Student: The target is translation initiation factor IF-1 from Gammaproteobacteria: MAKDDVIEFEGSVSETLPNTMFRVKLENGHEIIAHISGRMRKNYIRILTGDRVKVEMTPYDLTKGRITYRMK

The starting antibody Fv, numbered sequentially along each chain, is: VH: EVQLVESGGGLVRPGRSLRLSCTVSGFTSNNKDVSWVRQAPGKGLEWISFIGIWSDEETKEYAASVKGRFTISRDDSKNIAYLQMNSLKTEDTAVYYCTRLSFTVTRNTFKNGMDVWGQGTTVTVSS VL: DIQMTQSPSSLSASVGDRVTITCRTSQDIFKFVAWYQQKPGKAPKLLIFDASTLQTGVPSRFSGSGSGTVFTLTISSLQPEDFAAYYCQQVFSLSKTFGQGTRLEIK

In silico complex, binder last:
């Protein structure tokens, strides 16, 4: 299987949501619901409103993203 | 250039099965996703199924009208997607198109649209 | 699923007219709408994606606008080749649902 390219955006967290989910406004103006990556969860990385993050997405479902990095 | 060709349509009786194929050819990227869209005679377009692979994970989805009866699959070695249609009903009579969701991600744009379509294969479910 | 409702369902117009077709969604889909043209016996043709961006090769008389839950396709001066069916589609969620279509007929 060929390795798929990762679609990655920068964004800011606009709202914390239940179940370790977050509303994130991406740099292109698109707003999504994102969850934190398993790596970040294992390392107890806390995400707060106003934090800048990197988000991975698939092109197939733009309703969801995965936060992979906290920049602040 | 990318081309999609559907095959496998025909006349079948209600309750029977039929398998459609969508062959992808031409110059293409690593994106191998396929959607099936059907159109009953004189009616509008209906999205019915999707299959794609991202980060080695297969994603499938179905419209409620076909869920449980239709199964989408793919053969990566042949660049073919299949739609297995079981328990066919007269309301499944339609032209079936395969199509590709194309996207381009730039710094300022997140482009999504079905820009390549096959010419369709006709399925008639009749007594 | 995200429901897409087009209005009008059919429309009669003359060459040179300006027409507008509206698509309403059951939830906020931001700008992730595509518009298609379909002529009888042919596969659909992508006209517009991202609500307002023209696909390559589409005449500039076609335009799209809107965000959130209401989107429009406008043809600024109808040409004879524009009499066709038109569909909106959400490409936001995994289920890529279409509107029911608008048939544009010559008056």
């Amino acid at each position: 299987m060929a390795k798929d390219d990762v679609i990655e955006f920068e964004g800011s967290v606009s709202e914390t949501l239940p179940n370790t989910m977050f509303r994130v406004k991406l740099e292109n103006g698109h707003e999504i619901i994102a969850h934190i990556s398993g790596r970040m969860r294992k390392n107890y990385i806390r995400i707060l409103t106003g934090d800048r993050v990197k988000v991975e997405m698939t092109p197939y479902d733009l309703t969801k993203g995965r936060i992979t990095y906290r920049m602040k | 250039e990318v081309q999609l060709v559907e095959s496998g349509g025909g006349l079948v009786r209600p309750g029977r099965s039929l398998r459609l194929s969508c062959t992808v050819s031409g110059f293409t990227s690593n994106n191998k996703d396929v959607s099936w869209v059907r159109q009953a005679p004189g009616k509008g377009l209906e999205w019915i199924s999707f299959i794609g692979i991202w980060s080695d994970e297969e994603t499938k989805e179905y419209a409620a009208s076909v869920k449980g009866r239709f199964t989408i699959s793919r053969d990566d070695s042949k660049n073919i997607a299949y739609l297995q249609m079981n328990s066919l009903k007269t309301e499944d009579t339609a032209v079936y198109y395969c199509t590709r969701l194309s996207f381009t991600v730039t710094r300022n744009t997140f482009k999504n649209g079905m820009d390549v379509w096959g010419q369709g294969t006709t399925v008639t479910v009749s007594s | 699923d995200i429901q897409m409702t087009q209005s009008p369902s059919s429309l009669s117009a003359s060459v040179g007219d300006r027409v507008t077709i509206t698509c309403r969604t059951s939830q906020d889909i931001f700008k992730f709408v595509a518009w298609y043209q379909q002529k009888p016996g042919k596969a659909p043709k992508l006209l517009i994606f991202d609500a307002s961006t023209l696909q390559t090769g589409v005449p500039s008389r076609f335009s799209g606008s809107g965000s959130g839950t209401v989107f429009t396709l406008t043809i600024s001066s109808l040409q004879p080749e524009d009499f066709a069916a038109y569909y909106c589609q959400q490409v936001f969620s995994l289920s890529k649902t279409f509107g029911q279509g608008t048939r544009l007929e010559i008056k």

Tutor: All structures and outcomes here are computed predictions, with no assay behind them.

Student: The first trial changes heavy phenylalanine 50 to tryptophan, glycine 52 to methionine and phenylalanine 103 to lysine. What happens?

Tutor: Heavy Phe50 rests on target Tyr60, Gly52 grazes it, and Phe103 lies against target Pro59. The set is computed to be neutral, so the parent sequence stays. Both new residues at 50 and 52 meet Tyr60, but Lys103 only brushes the target, and heavy Asp33 and Ile53 lose their Tyr60 contacts. Gains and losses may cancel.

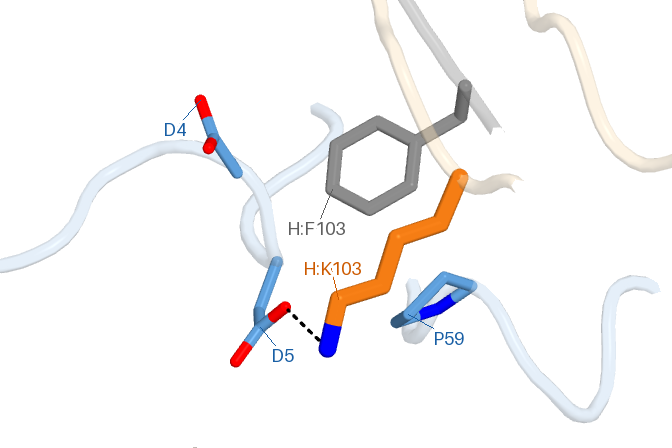
Heavy phenylalanine 103 to lysine near target Asp4, Asp5 and Pro59, with the old binder overlaid on the new pose (old side chain gray, new orange, target blue). Dashes in these pictures mark polar contacts in a single prediction; the description keeps to bonds found in a majority of the models.

Student: What about heavy phenylalanine 110 to tyrosine with light phenylalanine 92 to lysine?

Tutor: Heavy Phe110 touches target Ile7 and Leu62; light Phe92 contacts target Leu62 and Thr63, hydrogen-bonding backbone to backbone with Leu62. This pair is computed to be favorable and becomes the parent sequence. Lys92 preserves those contacts, while Tyr110 meets target Phe9 and hydrogen-bonds to Asn28. Its hydroxyl may help, though neither change is isolated.

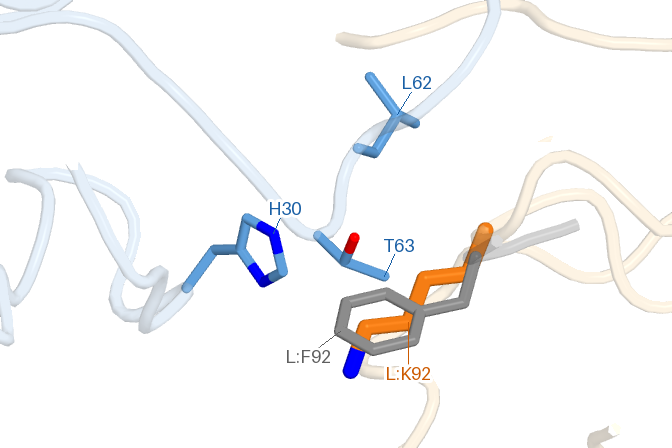
Light phenylalanine 92 to lysine beside target His30, Leu62 and Thr63.

Student: And heavy serine 55 to arginine alone?

Tutor: Ser55, in CDR-H2, has no lasting target contact in the parent sequence. The change is computed to be favorable and is kept. Arg55 forms a salt bridge with target Glu56, which probably outweighs repulsion from nearby target Arg66.

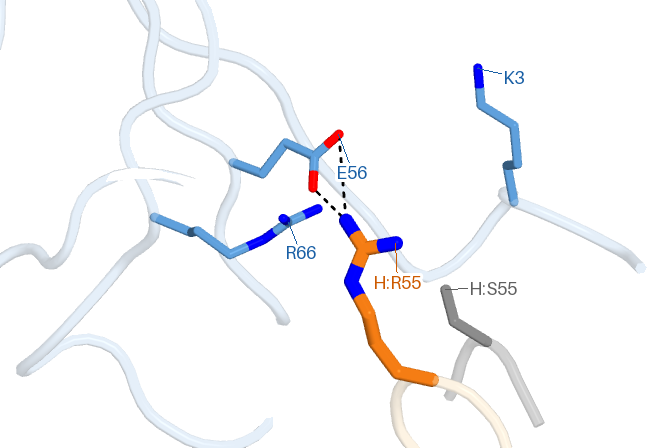
Heavy serine 55 to arginine with target Lys3, Glu56 and Arg66.

Student: Suppose we change heavy arginine 55 to serine, valine 105 to aspartate and tyrosine 110 to arginine.

Tutor: Arg55 holds that bridge, Val105 touches target Ile7, and Tyr110 now covers target Ile7, Phe9, Thr58, Pro59 and Leu62. Together they are computed to be unfavorable and are dropped. Ser55 and Asp105 make no stable contact, and Arg110 retains only Ile7 and Leu62. Charges probably suit this hydrophobic patch poorly, though the lost bridge may also count.

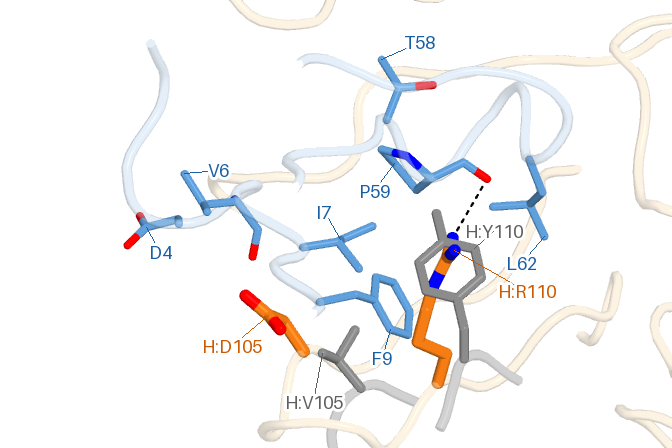
Heavy tyrosine 110 to arginine and valine 105 to aspartate near target Ile7, Phe9 and Leu62.

Student: How do heavy tryptophan 54 to leucine and light lysine 96 to phenylalanine fare?

Tutor: Trp54 leans on target Thr58, and Lys96 hydrogen-bonds to the backbone of target Tyr60. The pair is computed to be strongly unfavorable and is discarded. No reliable pose emerges. Phenylalanine cannot donate that hydrogen bond and leucine offers less surface than tryptophan, so either could be responsible.

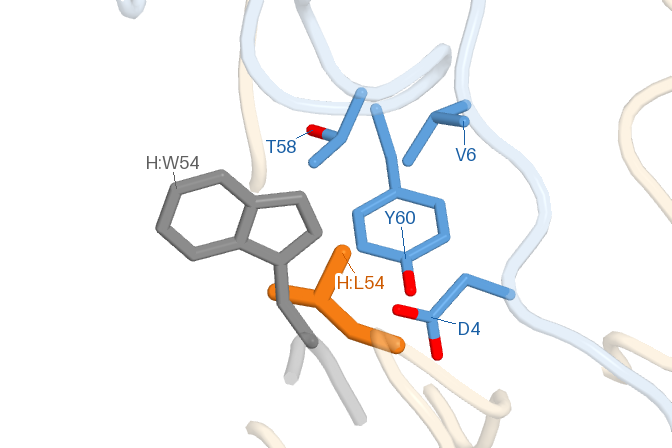
Heavy tryptophan 54 to leucine with target Asp4, Val6, Thr58 and Tyr60.

Student: What of heavy glycine 52 to asparagine?

Tutor: Gly52 only skims target Tyr60. Asparagine is computed to be unfavorable, so glycine stays. Asn52 both touches Tyr60 and hydrogen-bonds to it, so the contacts don't explain the result.

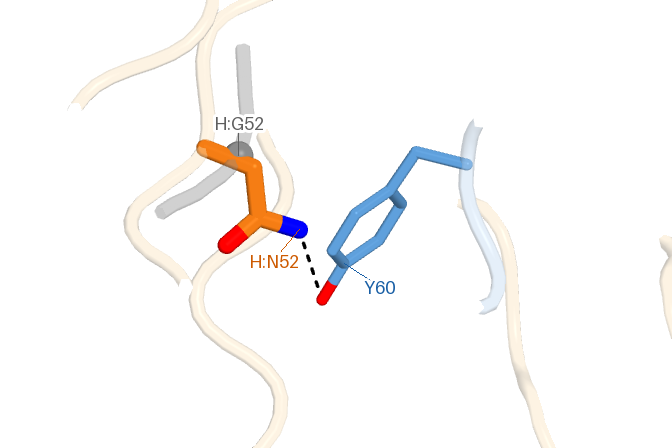
Heavy glycine 52 to asparagine beside target Tyr60.

Student: Next come heavy arginine 55 to serine, heavy phenylalanine 103 to tyrosine and light phenylalanine 32 to leucine.

Tutor: These residues meet target Glu56, Pro59, and His30 with Leu62, respectively. The trial is computed to be neutral, leaving the parent sequence in place. The pose moves: the Glu56 bridge goes and Leu32 loses His30, but Tyr103 adds target Tyr60 and heavy Arg107 pairs with target Glu27, perhaps compensating.

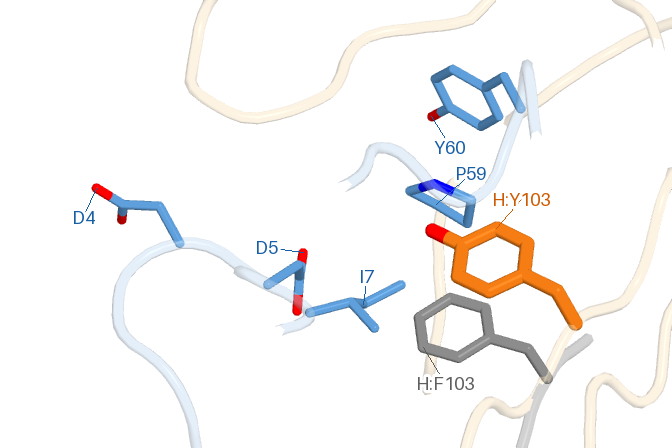
Heavy phenylalanine 103 to tyrosine near target Ile7, Pro59 and Tyr60.

Student: What follows from heavy tryptophan 54 to glutamine, heavy tyrosine 110 to serine and light serine 93 to threonine?

Tutor: Trp54 contacts target Thr58, Tyr110 spans the hydrophobic patch, and Ser93 brushes target Tyr60, Asp61 and Thr63. The combination is computed to be strongly unfavorable and is set aside. Without a trustworthy pose, I can only infer that replacing two rings with smaller polar groups removes too much packing.

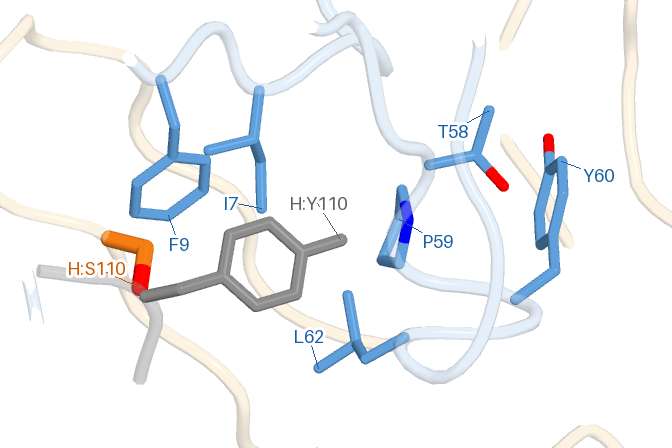
Heavy tyrosine 110 to serine with target Ile7, Phe9, Pro59 and Leu62.

Student: And heavy glycine 52 to glutamate, heavy phenylalanine 103 to tryptophan and light phenylalanine 30 to leucine?

Tutor: Gly52 borders target Tyr60, Phe103 sits on Pro59, and light Phe30 covers target Asn28, Gly29 and His30. These are computed to be strongly unfavorable, and none is kept. The pose is too uncertain to read; a buried charge, crowding or the lost light-chain ring could each contribute.

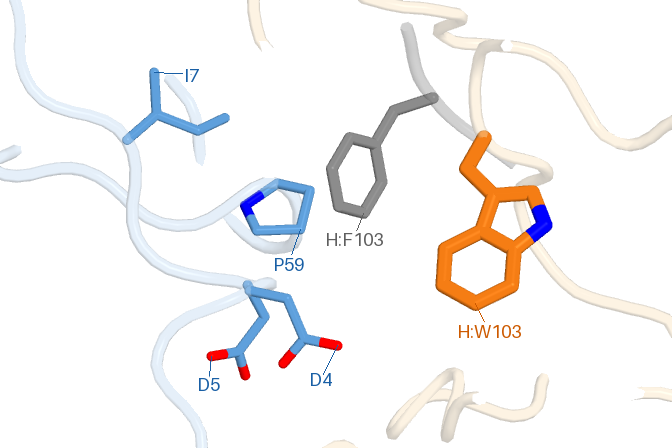
Heavy phenylalanine 103 to tryptophan, overlaid on the parent sequence's pose, near target Asp4, Asp5, Ile7 and Pro59.

Student: How about heavy phenylalanine 103 to proline with light lysine 96 to arginine?

Tutor: The old residues contact target Pro59 and the Tyr60 backbone, respectively. The parent sequence stays, as the pair is computed to be unfavorable. Arg96 keeps the hydrogen bond, whereas Pro103 loses steady contact, making proline the likelier cause. It may also distort CDR-H3.

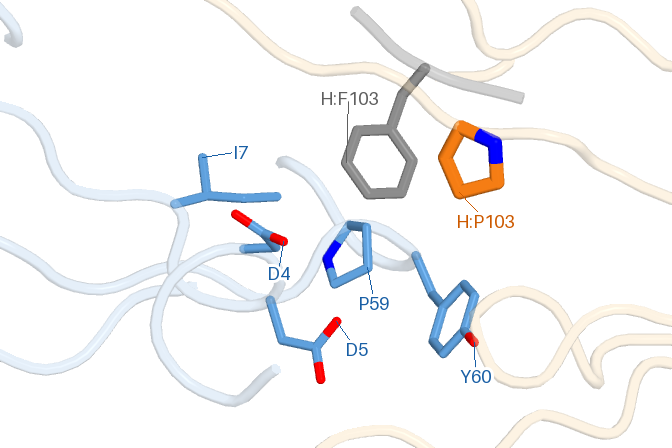
Heavy phenylalanine 103 to proline near target Ile7, Pro59 and Tyr60.

Student: Consider heavy phenylalanine 50 to alanine, asparagine 108 to arginine and tyrosine 110 to phenylalanine.

Tutor: Phe50 supports target Tyr60, Asn108 grazes target Phe9, Glu27 and Asn28, and Tyr110 covers the hydrophobic patch. This set is computed to be unfavorable and is dropped. In an altered pose, Ala50 loses Tyr60, Arg108 merely brushes Asn28, and Phe110 misses Thr58 and Pro59. Thinner packing is a plausible cause.

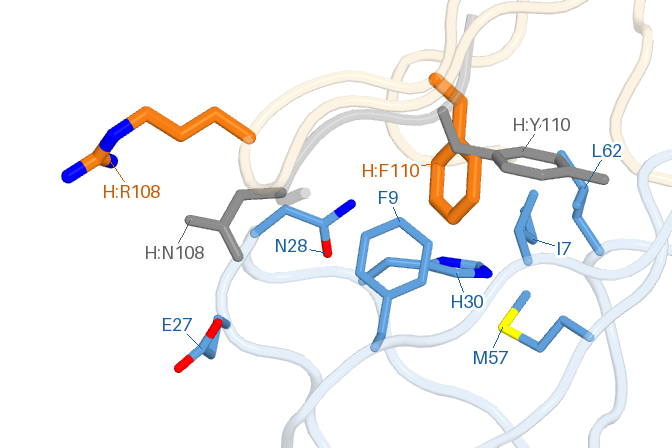
Heavy tyrosine 110 to phenylalanine and asparagine 108 to arginine near target Ile7, Phe9, Asn28 and Leu62.

Student: What happens with heavy glycine 52 to tyrosine, heavy phenylalanine 103 to tyrosine and light lysine 92 to leucine?

Tutor: Gly52 skims target Tyr60, Phe103 meets Pro59, and Lys92 touches Thr63 while bonding to the Leu62 backbone. The trio is computed to be favorable and is carried forward. Both tyrosines lie against Pro59 and Tyr60, Tyr103 also reaches target Ile7, and Leu92 adds packing on Leu62. Enclosing this target loop more fully probably helps, though no single change can be credited.

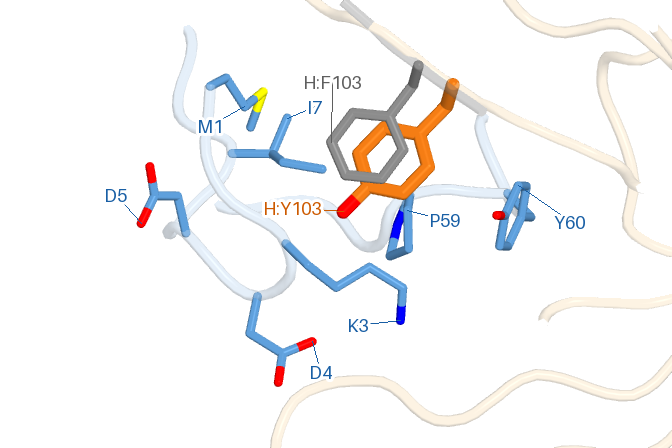
Heavy phenylalanine 103 to tyrosine among target Lys3, Ile7, Pro59 and Tyr60.

Student: And heavy tryptophan 54 to tyrosine, heavy tyrosine 110 to valine and light phenylalanine 30 to tyrosine?

Tutor: Trp54 touches target Asp4, Thr58 and Pro59; Tyr110, target Phe9 and Leu62; Phe30, target Asn28 through His30. Computed to be favorable, these changes give the new parent sequence. Tyr54 hydrogen-bonds to the target backbone at Asp5 and Ile7, and Tyr30 does so at Asn28. Val110 contacts Phe9, Pro59 and Leu62, so a ring seems dispensable there. The new bonds may outweigh the loss of heavy Arg55's salt bridge.

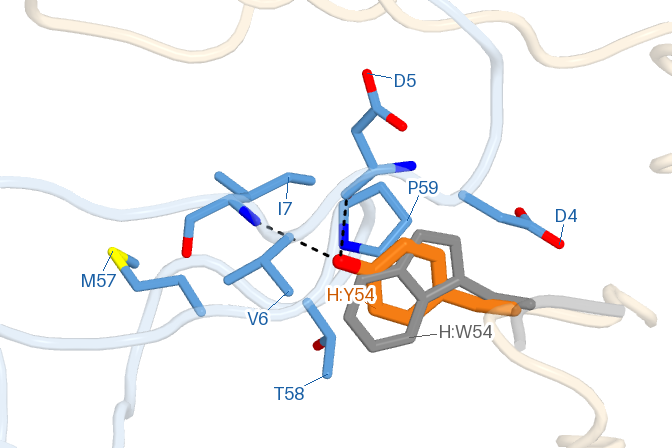
Heavy tryptophan 54 to tyrosine with target Asp4, Asp5, Ile7, Thr58 and Pro59.

Student: What does light leucine 92 to valine do?

Tutor: Leu92, in CDR-L3, rests on target Leu62 and Thr63 and makes the backbone bond. Valine is computed to be unfavorable, so leucine remains. Those local contacts survive and don't explain it. Elsewhere the Glu56 bridge returns, but heavy Asn31 and Asp33 lose target Lys3, and heavy Tyr52 loses Pro59. The shorter, branched side chain may seat the antibody differently.

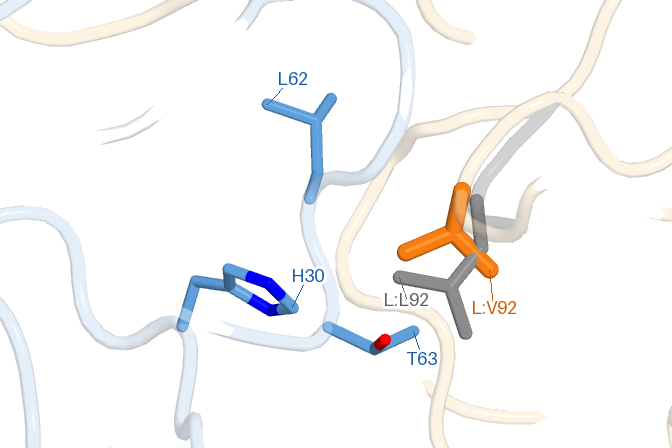
Light leucine 92 to valine beside target His30, Leu62 and Thr63.

Student: What about heavy tyrosine 103 to valine, heavy arginine 107 to tyrosine and light tyrosine 30 to phenylalanine?

Tutor: Tyr103 contacts target Lys3, Pro59 and Tyr60, Arg107 grazes Phe9, and Tyr30 bonds to the Asn28 backbone. The changes are computed to be unfavorable and are not kept. The pose shifts and Tyr107 reaches target Glu8, but Val103 only brushes target Asp5, Phe30 lacks the hydrogen bond, and the Lys3 contacts go. These losses probably dominate.

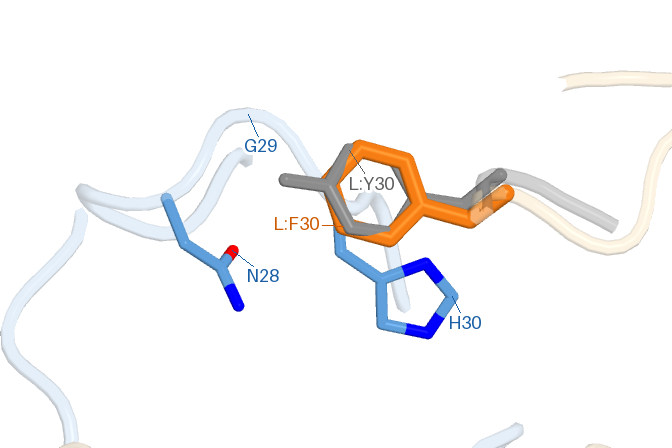
Light tyrosine 30 to phenylalanine with target Asn28, Gly29 and His30.

Student: Which design comes out best?

Tutor: The one from the thirteenth trial, with heavy Tyr52, Tyr54, Arg55, Tyr103 and Val110 and light Tyr30 and Leu92. It is computed to be far more favorable than the start, with a confidently predicted interface: VH: EVQLVESGGGLVRPGRSLRLSCTVSGFTSNNKDVSWVRQAPGKGLEWISFIYIYRDEETKEYAASVKGRFTISRDDSKNIAYLQMNSLKTEDTAVYYCTRLSYTVTRNTVKNGMDVWGQGTTVTVSS VL: DIQMTQSPSSLSASVGDRVTITCRTSQDIYKFVAWYQQKPGKAPKLLIFDASTLQTGVPSRFSGSGSGTVFTLTISSLQPEDFAAYYCQQVLSLSKTFGQGTRLEIK

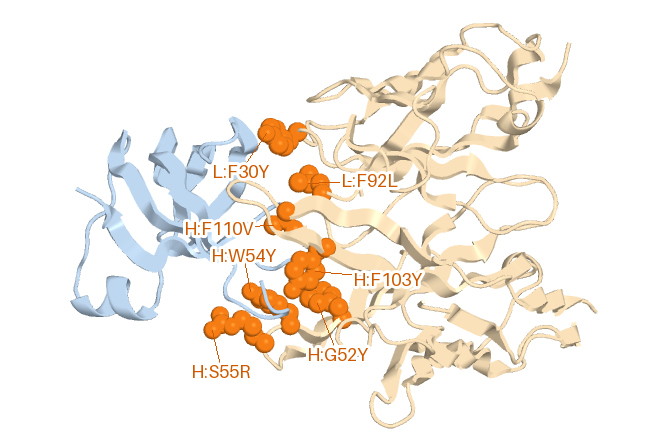
The whole final complex, target pale blue and binder pale orange, with side chains that differ from the start as orange spheres.

Student: So what does this target want?

Tutor: The predictions favor enclosing target Pro59 and Tyr60 with aromatic residues at heavy 50, 52 and 103, while light Lys96 donates a hydrogen bond to the Tyr60 backbone. The patch of target Ile7, Phe9 and Leu62 suits hydrophobic side chains at heavy 105 and 110, with light Leu92 beside Leu62. Tyrosines at heavy 54 and light 30 combine packing with bonds to the target backbone, and heavy Asp33 pairs with target Lys3. Arginine is favored over serine at heavy 55, although it ends up against target Asp4 rather than Glu56.

The predictions argue against asparagine at heavy 52 and valine at light 92, each tried alone. Less certainly, since these changes come in groups, they disfavor charged or small polar residues on the hydrophobic patch, and giving up the rings at heavy 50, 54 and 103 or light 30.